Scientist: What kind of surface does this minibinder cover?

Colleague: A largely nonpolar patch of helices and loops, with acidic residues at its edges, on a DUF6884 domain-containing protein from Streptomyces. All the structures and outcomes we discuss are computed, with nothing measured.

Scientist: Here is the target: MLIACRGEMKPDPGRNEYGNPNAGYPAEELYVGRYNRALKLAAGALTDPSLILIASARHGLVPLRRPLHPYNVTIGDDRAVSARTLAHDAADHGLDDADVLFLGDQEYAALLRPIVPHLFTPLLSDDCGQYELVGGDDALREAWWSEAALLRSDHGDTF

And the starting binder: VRYRGLSLEEKRRRAHYARFRLRVADKVFRQVLGSDEASERLKRRLRRVYEFNEREVREALEALQ

How do they fit together?

Colleague: The binder's first helix lies across the target's Leu41, Ala45, Leu46, Pro122 and Leu123. The connecting loop and second helix cover the target's Phe120 and Asp99, then run back toward Ala45.

Scientist: What happens to the binder with tyrosine in place of Arg12, phenylalanine for Tyr17, tryptophan for Ala38 and methionine for Asn53?

Colleague: It ranks far worse, with no reliable placement on the target. Arg12 has no lasting contact, but Tyr17 rests on the target's Leu41, Ala38 sits against its Phe120, and Asn53 hydrogen-bonds to its Ala45 backbone. Tryptophan may crowd the loop, and methionine's side chain cannot donate that bond, but the effects are inseparable.

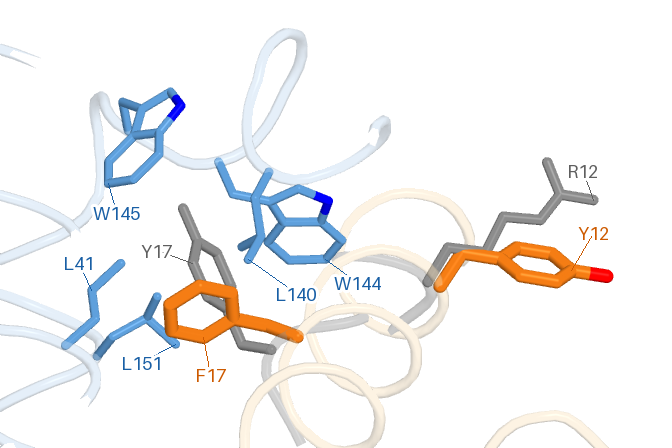
Phenylalanine for Tyr17 and tyrosine for Arg12, overlaid on the earlier pose near the target's Leu41, Leu140 and Trp144, with old side chains gray, new ones orange and target residues blue. Dashes in these pictures mark polar contacts in a single prediction; a bond that most other predictions lack is treated as absent in the text.

Scientist: And aspartate in place of Ala15, in the first helix?

Colleague: Predicted affinity decreases. Neither residue keeps contact with the target, yet the binder shifts. The contacts don't explain this, though aspartate's poor fit within helices could matter.

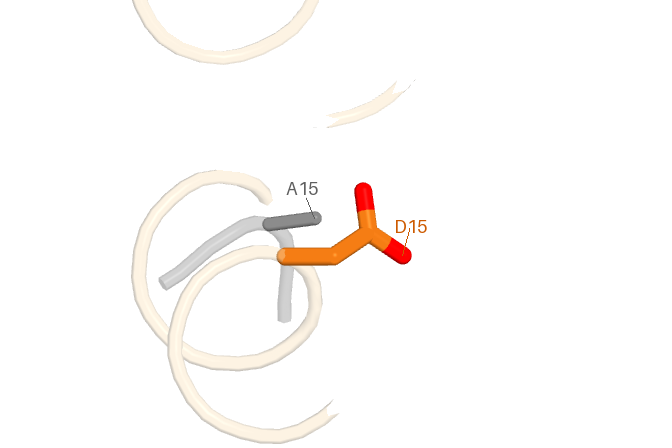
Aspartate in place of Ala15, with no target residue near enough to show.

Scientist: What about leucine for Ala15, tryptophan for Phe20, isoleucine for Arg21 and glutamate for Gln31?

Colleague: The modelled interface deteriorates sharply, leaving the binder's position uncertain. Three of these sites face the target: Phe20 meets Leu41 and Leu140, Arg21 lies on Ala45, and Gln31 touches Pro122 and bonds to the Leu123 backbone. Changing shape or charge at any of them might be responsible.

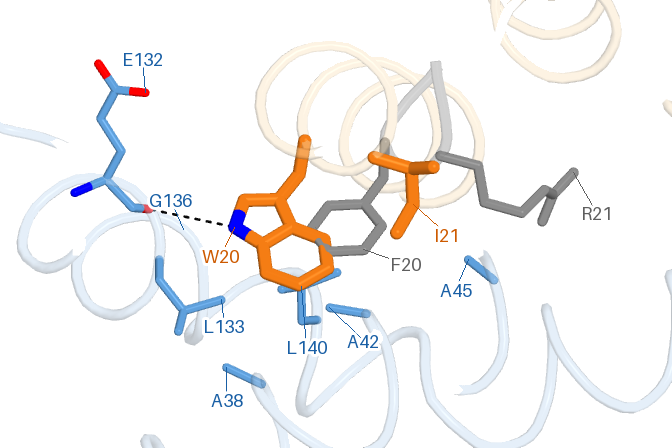
Tryptophan for Phe20 and isoleucine for Arg21, near the target's Ala42, Ala45 and Leu140.

Scientist: How does isoleucine in place of Val28 fare?

Colleague: That variant is expected to be a much weaker binder, and no dependable pose emerges. Val28 nestles among the target's Leu46, Pro122 and Leu123. Isoleucine is only one carbon larger, which suggests very little spare room.

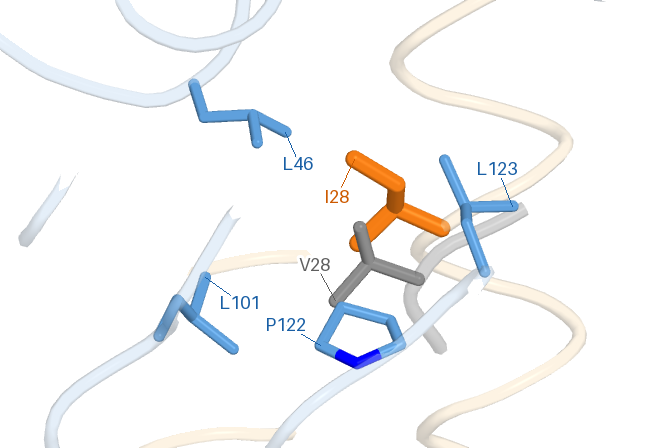
Isoleucine in place of Val28, beside the target's Leu46, Pro122 and Leu123.

Scientist: And tryptophan in place of Val32, a helical turn along?

Colleague: Predicted affinity decreases steeply, and the placement becomes unreliable. Val32 only grazes the target's Leu101, but light contact need not mean open space. The large ring system probably cannot fit.

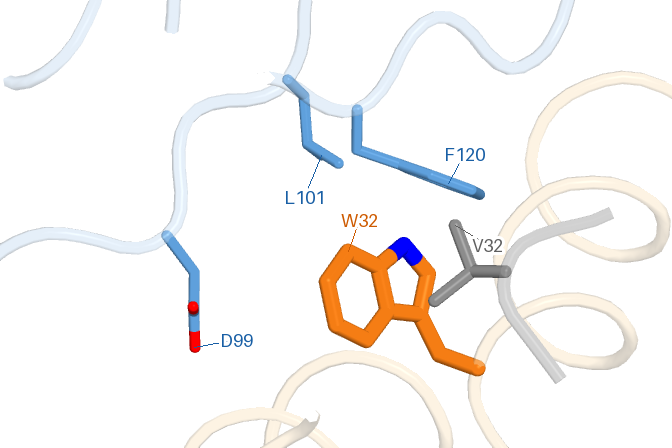
Tryptophan in place of Val32, near the target's Asp99, Leu101 and Phe120.

Scientist: What does leucine in place of Phe52 do in the second helix?

Colleague: It ranks worse. Neither side chain holds a target contact, but the binder moves. Its Phe20 gains the target's Val134, while its Arg23 loses a salt bridge to Asp137 and its Lys27 leaves Leu123. Phe52 may help brace the binder's own helices.

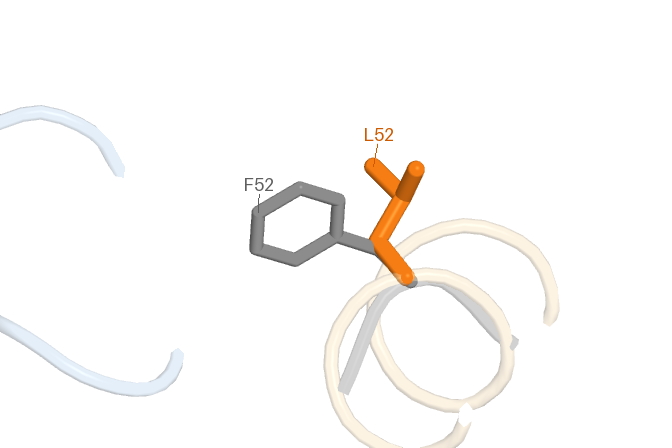
Leucine in place of Phe52, with no target residue within drawing range.

Scientist: Suppose we take alanine in place of Val32?

Colleague: The modelled interface improves, and this becomes the current lead. Alanine settles against the target's Phe120, as do Ser35 and Glu37 of the binder's loop, and Glu37 forms a salt bridge with the target's Arg113. The smaller side chain seems to let this end sit closer, outweighing the loss of the Arg23 salt bridge and of Phe20's contact with Leu140.

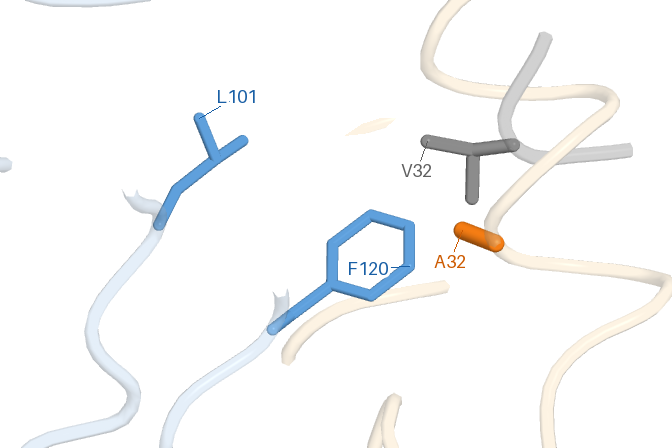
Alanine in place of Val32, beside the target's Leu101 and Phe120.

Scientist: On that lead, what about isoleucine for Arg14, methionine for Tyr17, serine for Phe20 and phenylalanine for Ser35?

Colleague: The variant is expected to be a weaker binder. Isoleucine gains the target's Leu150, and phenylalanine keeps the contact with its Phe120. But methionine trades the target's Leu41 and Ala143 for Glu147, and serine gives up Leu41 and merely brushes Leu140. The pose shifts, and although the binder's Asn53 regains its backbone bond, its Glu37 loses Arg113, Phe120 and Thr121. Uncovering Leu41 is a plausible cost, though no mutation is isolated.

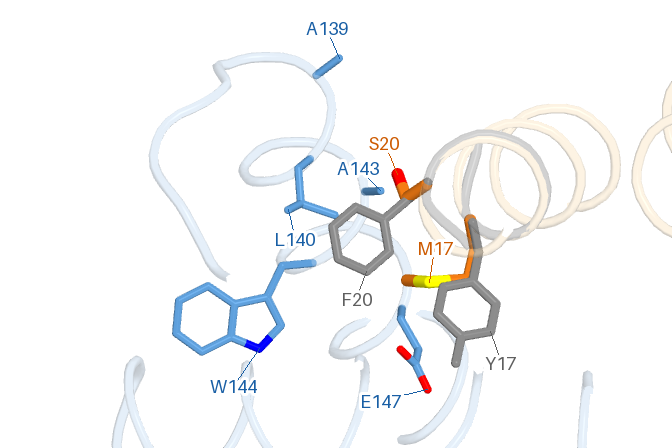
Methionine for Tyr17 and serine for Phe20, near the target's Leu140, Ala143 and Glu147.

Scientist: And isoleucine in place of Val24?

Colleague: Predicted affinity is essentially unchanged, so valine stays. Both cover the target's Ala42, Ala45 and Leu46. Apparently the extra carbon fits here, unlike at binder position 28, but adds nothing.

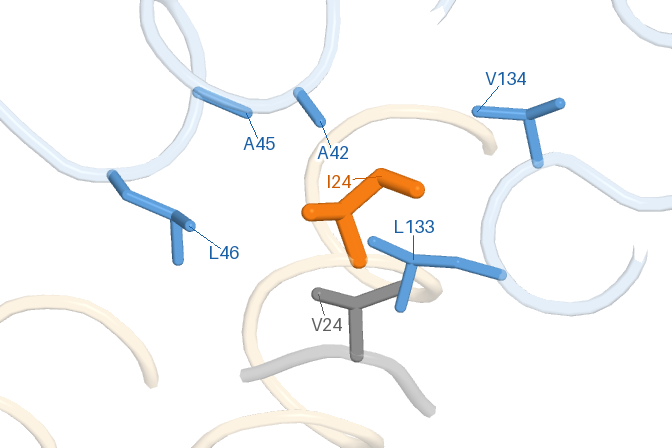
Isoleucine in place of Val24, facing the target's Ala42, Ala45 and Leu46.

Scientist: What about serine in place of Gln31?

Colleague: It ranks about the same and isn't kept. Serine preserves the Pro122 contact and the bond to the target's Leu123 backbone, and also lies against Leu123. The binder's Val28 gains Leu133, while its Glu37 loses the Arg113 salt bridge. A short polar residue seems sufficient here.

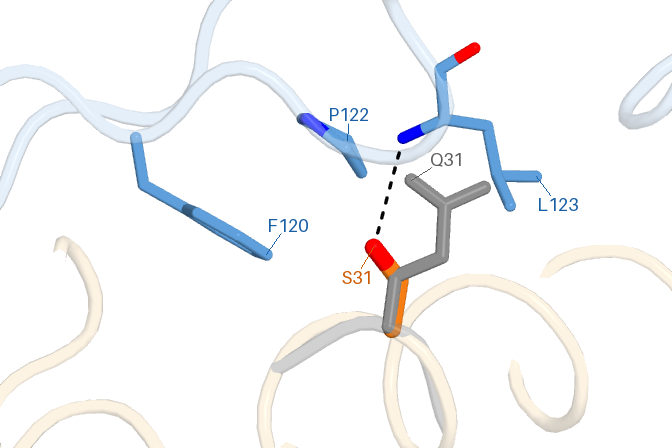
Serine in place of Gln31, beside the target's Phe120, Pro122 and Leu123.

Scientist: How about tyrosine for Phe20, alanine for Arg21, isoleucine for Val28 and isoleucine for Arg41?

Colleague: Predicted affinity decreases drastically, with no trustworthy pose. The mutations disturb packing against the target's Leu41, Ala45, Leu46 and Pro122, and remove Arg41's salt bridge to its Asp99. Isoleucine at position 28 is very damaging alone in the starting design, so it may suffice here.

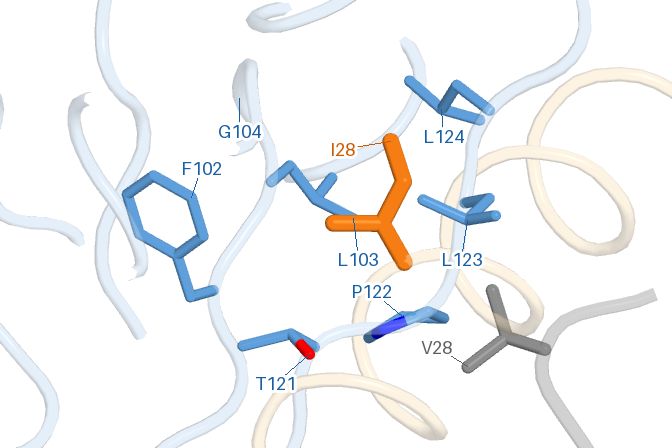
Isoleucine in place of Val28, overlaid on the earlier pose near the target's Thr121, Pro122 and Leu123.

Scientist: And histidine in place of Asn53?

Colleague: This is expected to be a stronger binder, and it takes over as the current lead. In the previous lead, Asn53 hardly reaches the target's Ala45. Histidine both rests on that residue and hydrogen-bonds to its backbone, probably because the ring combines a flat packing face with a hydrogen-bond donor.

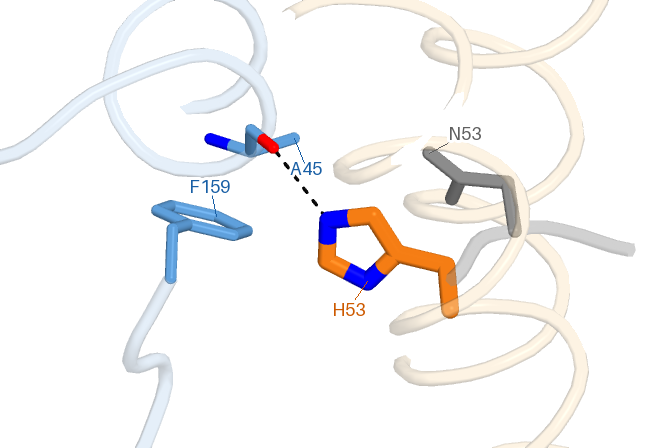
Histidine in place of Asn53, near the target's Ala45 and Phe159.

Scientist: What comes of glutamine for Arg13, valine for His16, aspartate for Gln31 and tyrosine for Arg45?

Colleague: The variant ranks better, and all four mutations pass into the current lead. Glutamine skims the target's Ser146 and Ala149, where arginine skimmed Leu150. Valine sits against Glu142 and Ser146, where histidine scarcely met Leu140. Aspartate keeps Pro122, Leu123 and the backbone bond, and adds Phe120. Tyrosine replaces faint contacts with a hydrogen bond to the target's Leu46 backbone. Several loose contacts become firmer, but none can take the credit alone.

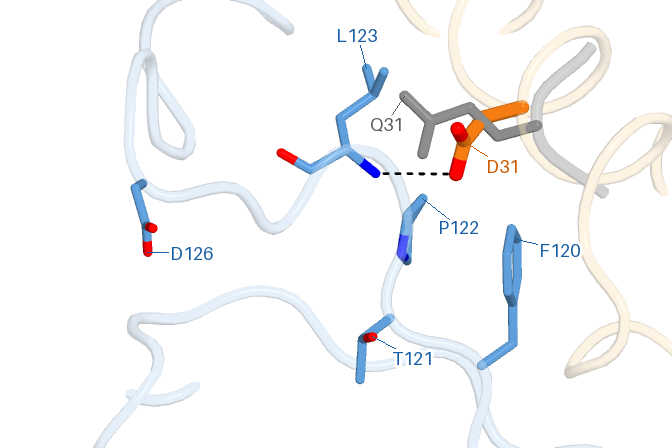
Aspartate in place of Gln31, beside the target's Phe120, Pro122 and Leu123.

Scientist: And glycine in place of Ala32?

Colleague: The modelled interface deteriorates severely, and the binder has no convincing placement. Glycine removes the methyl group resting on the target's Phe120 and may loosen the helix. Taken with valine and tryptophan, this suggests the site needs a side chain, but a very small one.

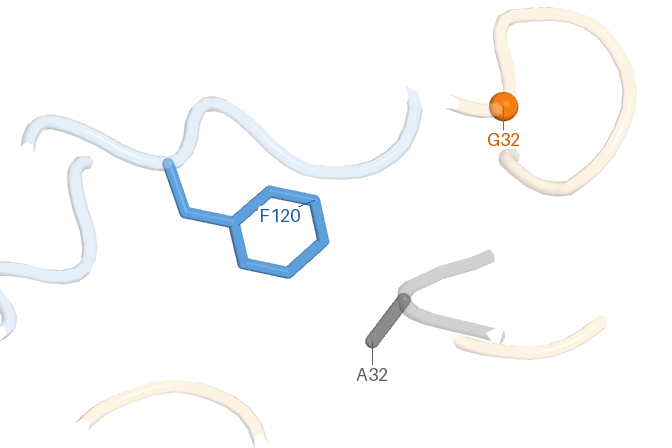
Glycine in place of Ala32, overlaid on the earlier pose by the target's Phe120.

Scientist: What does proline in place of Asp31 do?

Colleague: It ranks much worse. Aspartate's contacts with the target's Pro122 and Leu123 disappear, backbone bond included, leaving only a light touch on Phe120. The binder shifts, and its Glu37 loses a hydrogen bond to the target's Thr121. Proline cannot donate a hydrogen bond and probably distorts the helix too.

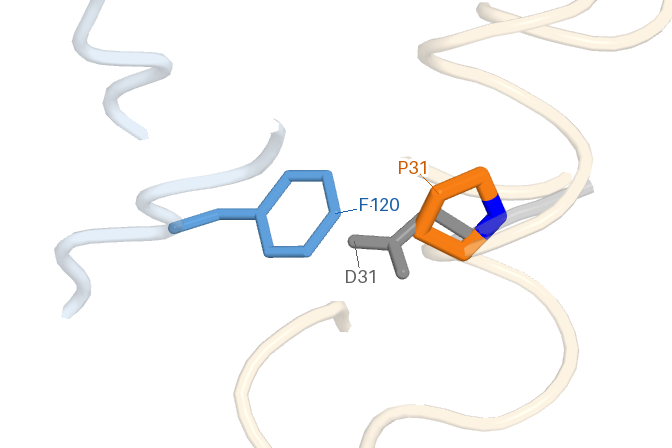
Proline in place of Asp31, near the target's Phe120.

Scientist: And phenylalanine for Tyr17, tyrosine for Arg41, lysine for the binder's Leu46 and glutamate for Val49?

Colleague: Predicted affinity decreases greatly, and the pose is unresolved. In the lead, Tyr17 lies on the target's Glu147, and Arg41 pairs with Asp99 and bonds to the Asp97 backbone. Val49 rests on the target's Leu46, while the binder's Leu46 lightly touches that same leucine, Leu101 and Phe120. Losing the salt bridge or putting charges against nonpolar residues could each be costly.

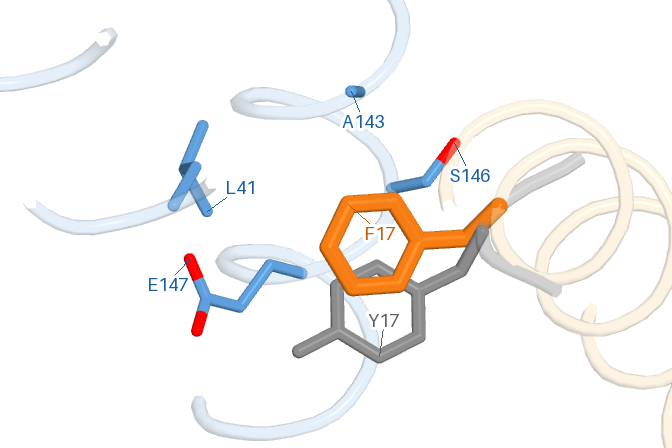
Phenylalanine in place of Tyr17, overlaid on the earlier pose near the target's Leu41, Ala143 and Glu147.

Scientist: Which design comes out best overall?

Colleague: The current lead, carrying Gln13, Val16, Asp31, Ala32, Tyr45 and His53. It ranks far better than the start, and its interface is confidently predicted: VRYRGLSLEEKRQRAVYARFRLRVADKVFRDALGSDEASERLKRYLRRVYEFHEREVREALEALQ

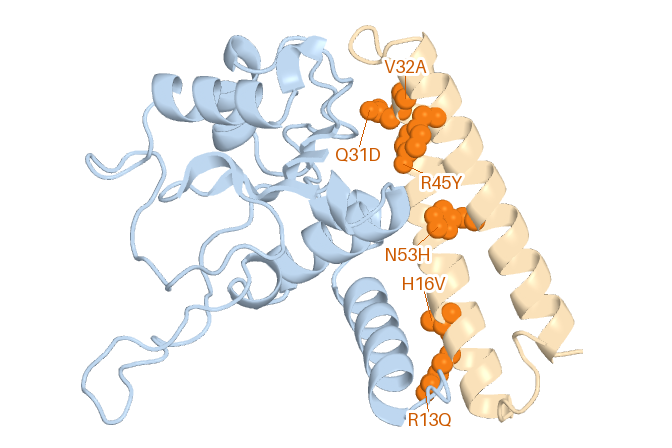
The final complex, with the target pale blue, the binder pale orange and side chains that differ from the start as orange spheres.

Scientist: So what does this target want from a binder?

Colleague: The predictions favor a closely fitted nonpolar center. That means valine at binder position 28 against the target's Leu46 and Pro122, valine or isoleucine at 24 over Ala42 and Ala45, and alanine at 32 against Phe120. Around it, they favor a polar residue at 31 and histidine at 53, each bonding to the target's backbone.

The best design also has Phe20 on the target's Leu41, Val49 on its Leu46, Arg41 paired with its Asp99, and Val16 and Tyr45 firming up the edges, though these positions are only varied in groups.

The predictions argue against isoleucine at 28, bulk or glycine at 32, and proline at 31. They also disfavor aspartate at 15 and leucine at 52, so even positions without steady target contact deserve care.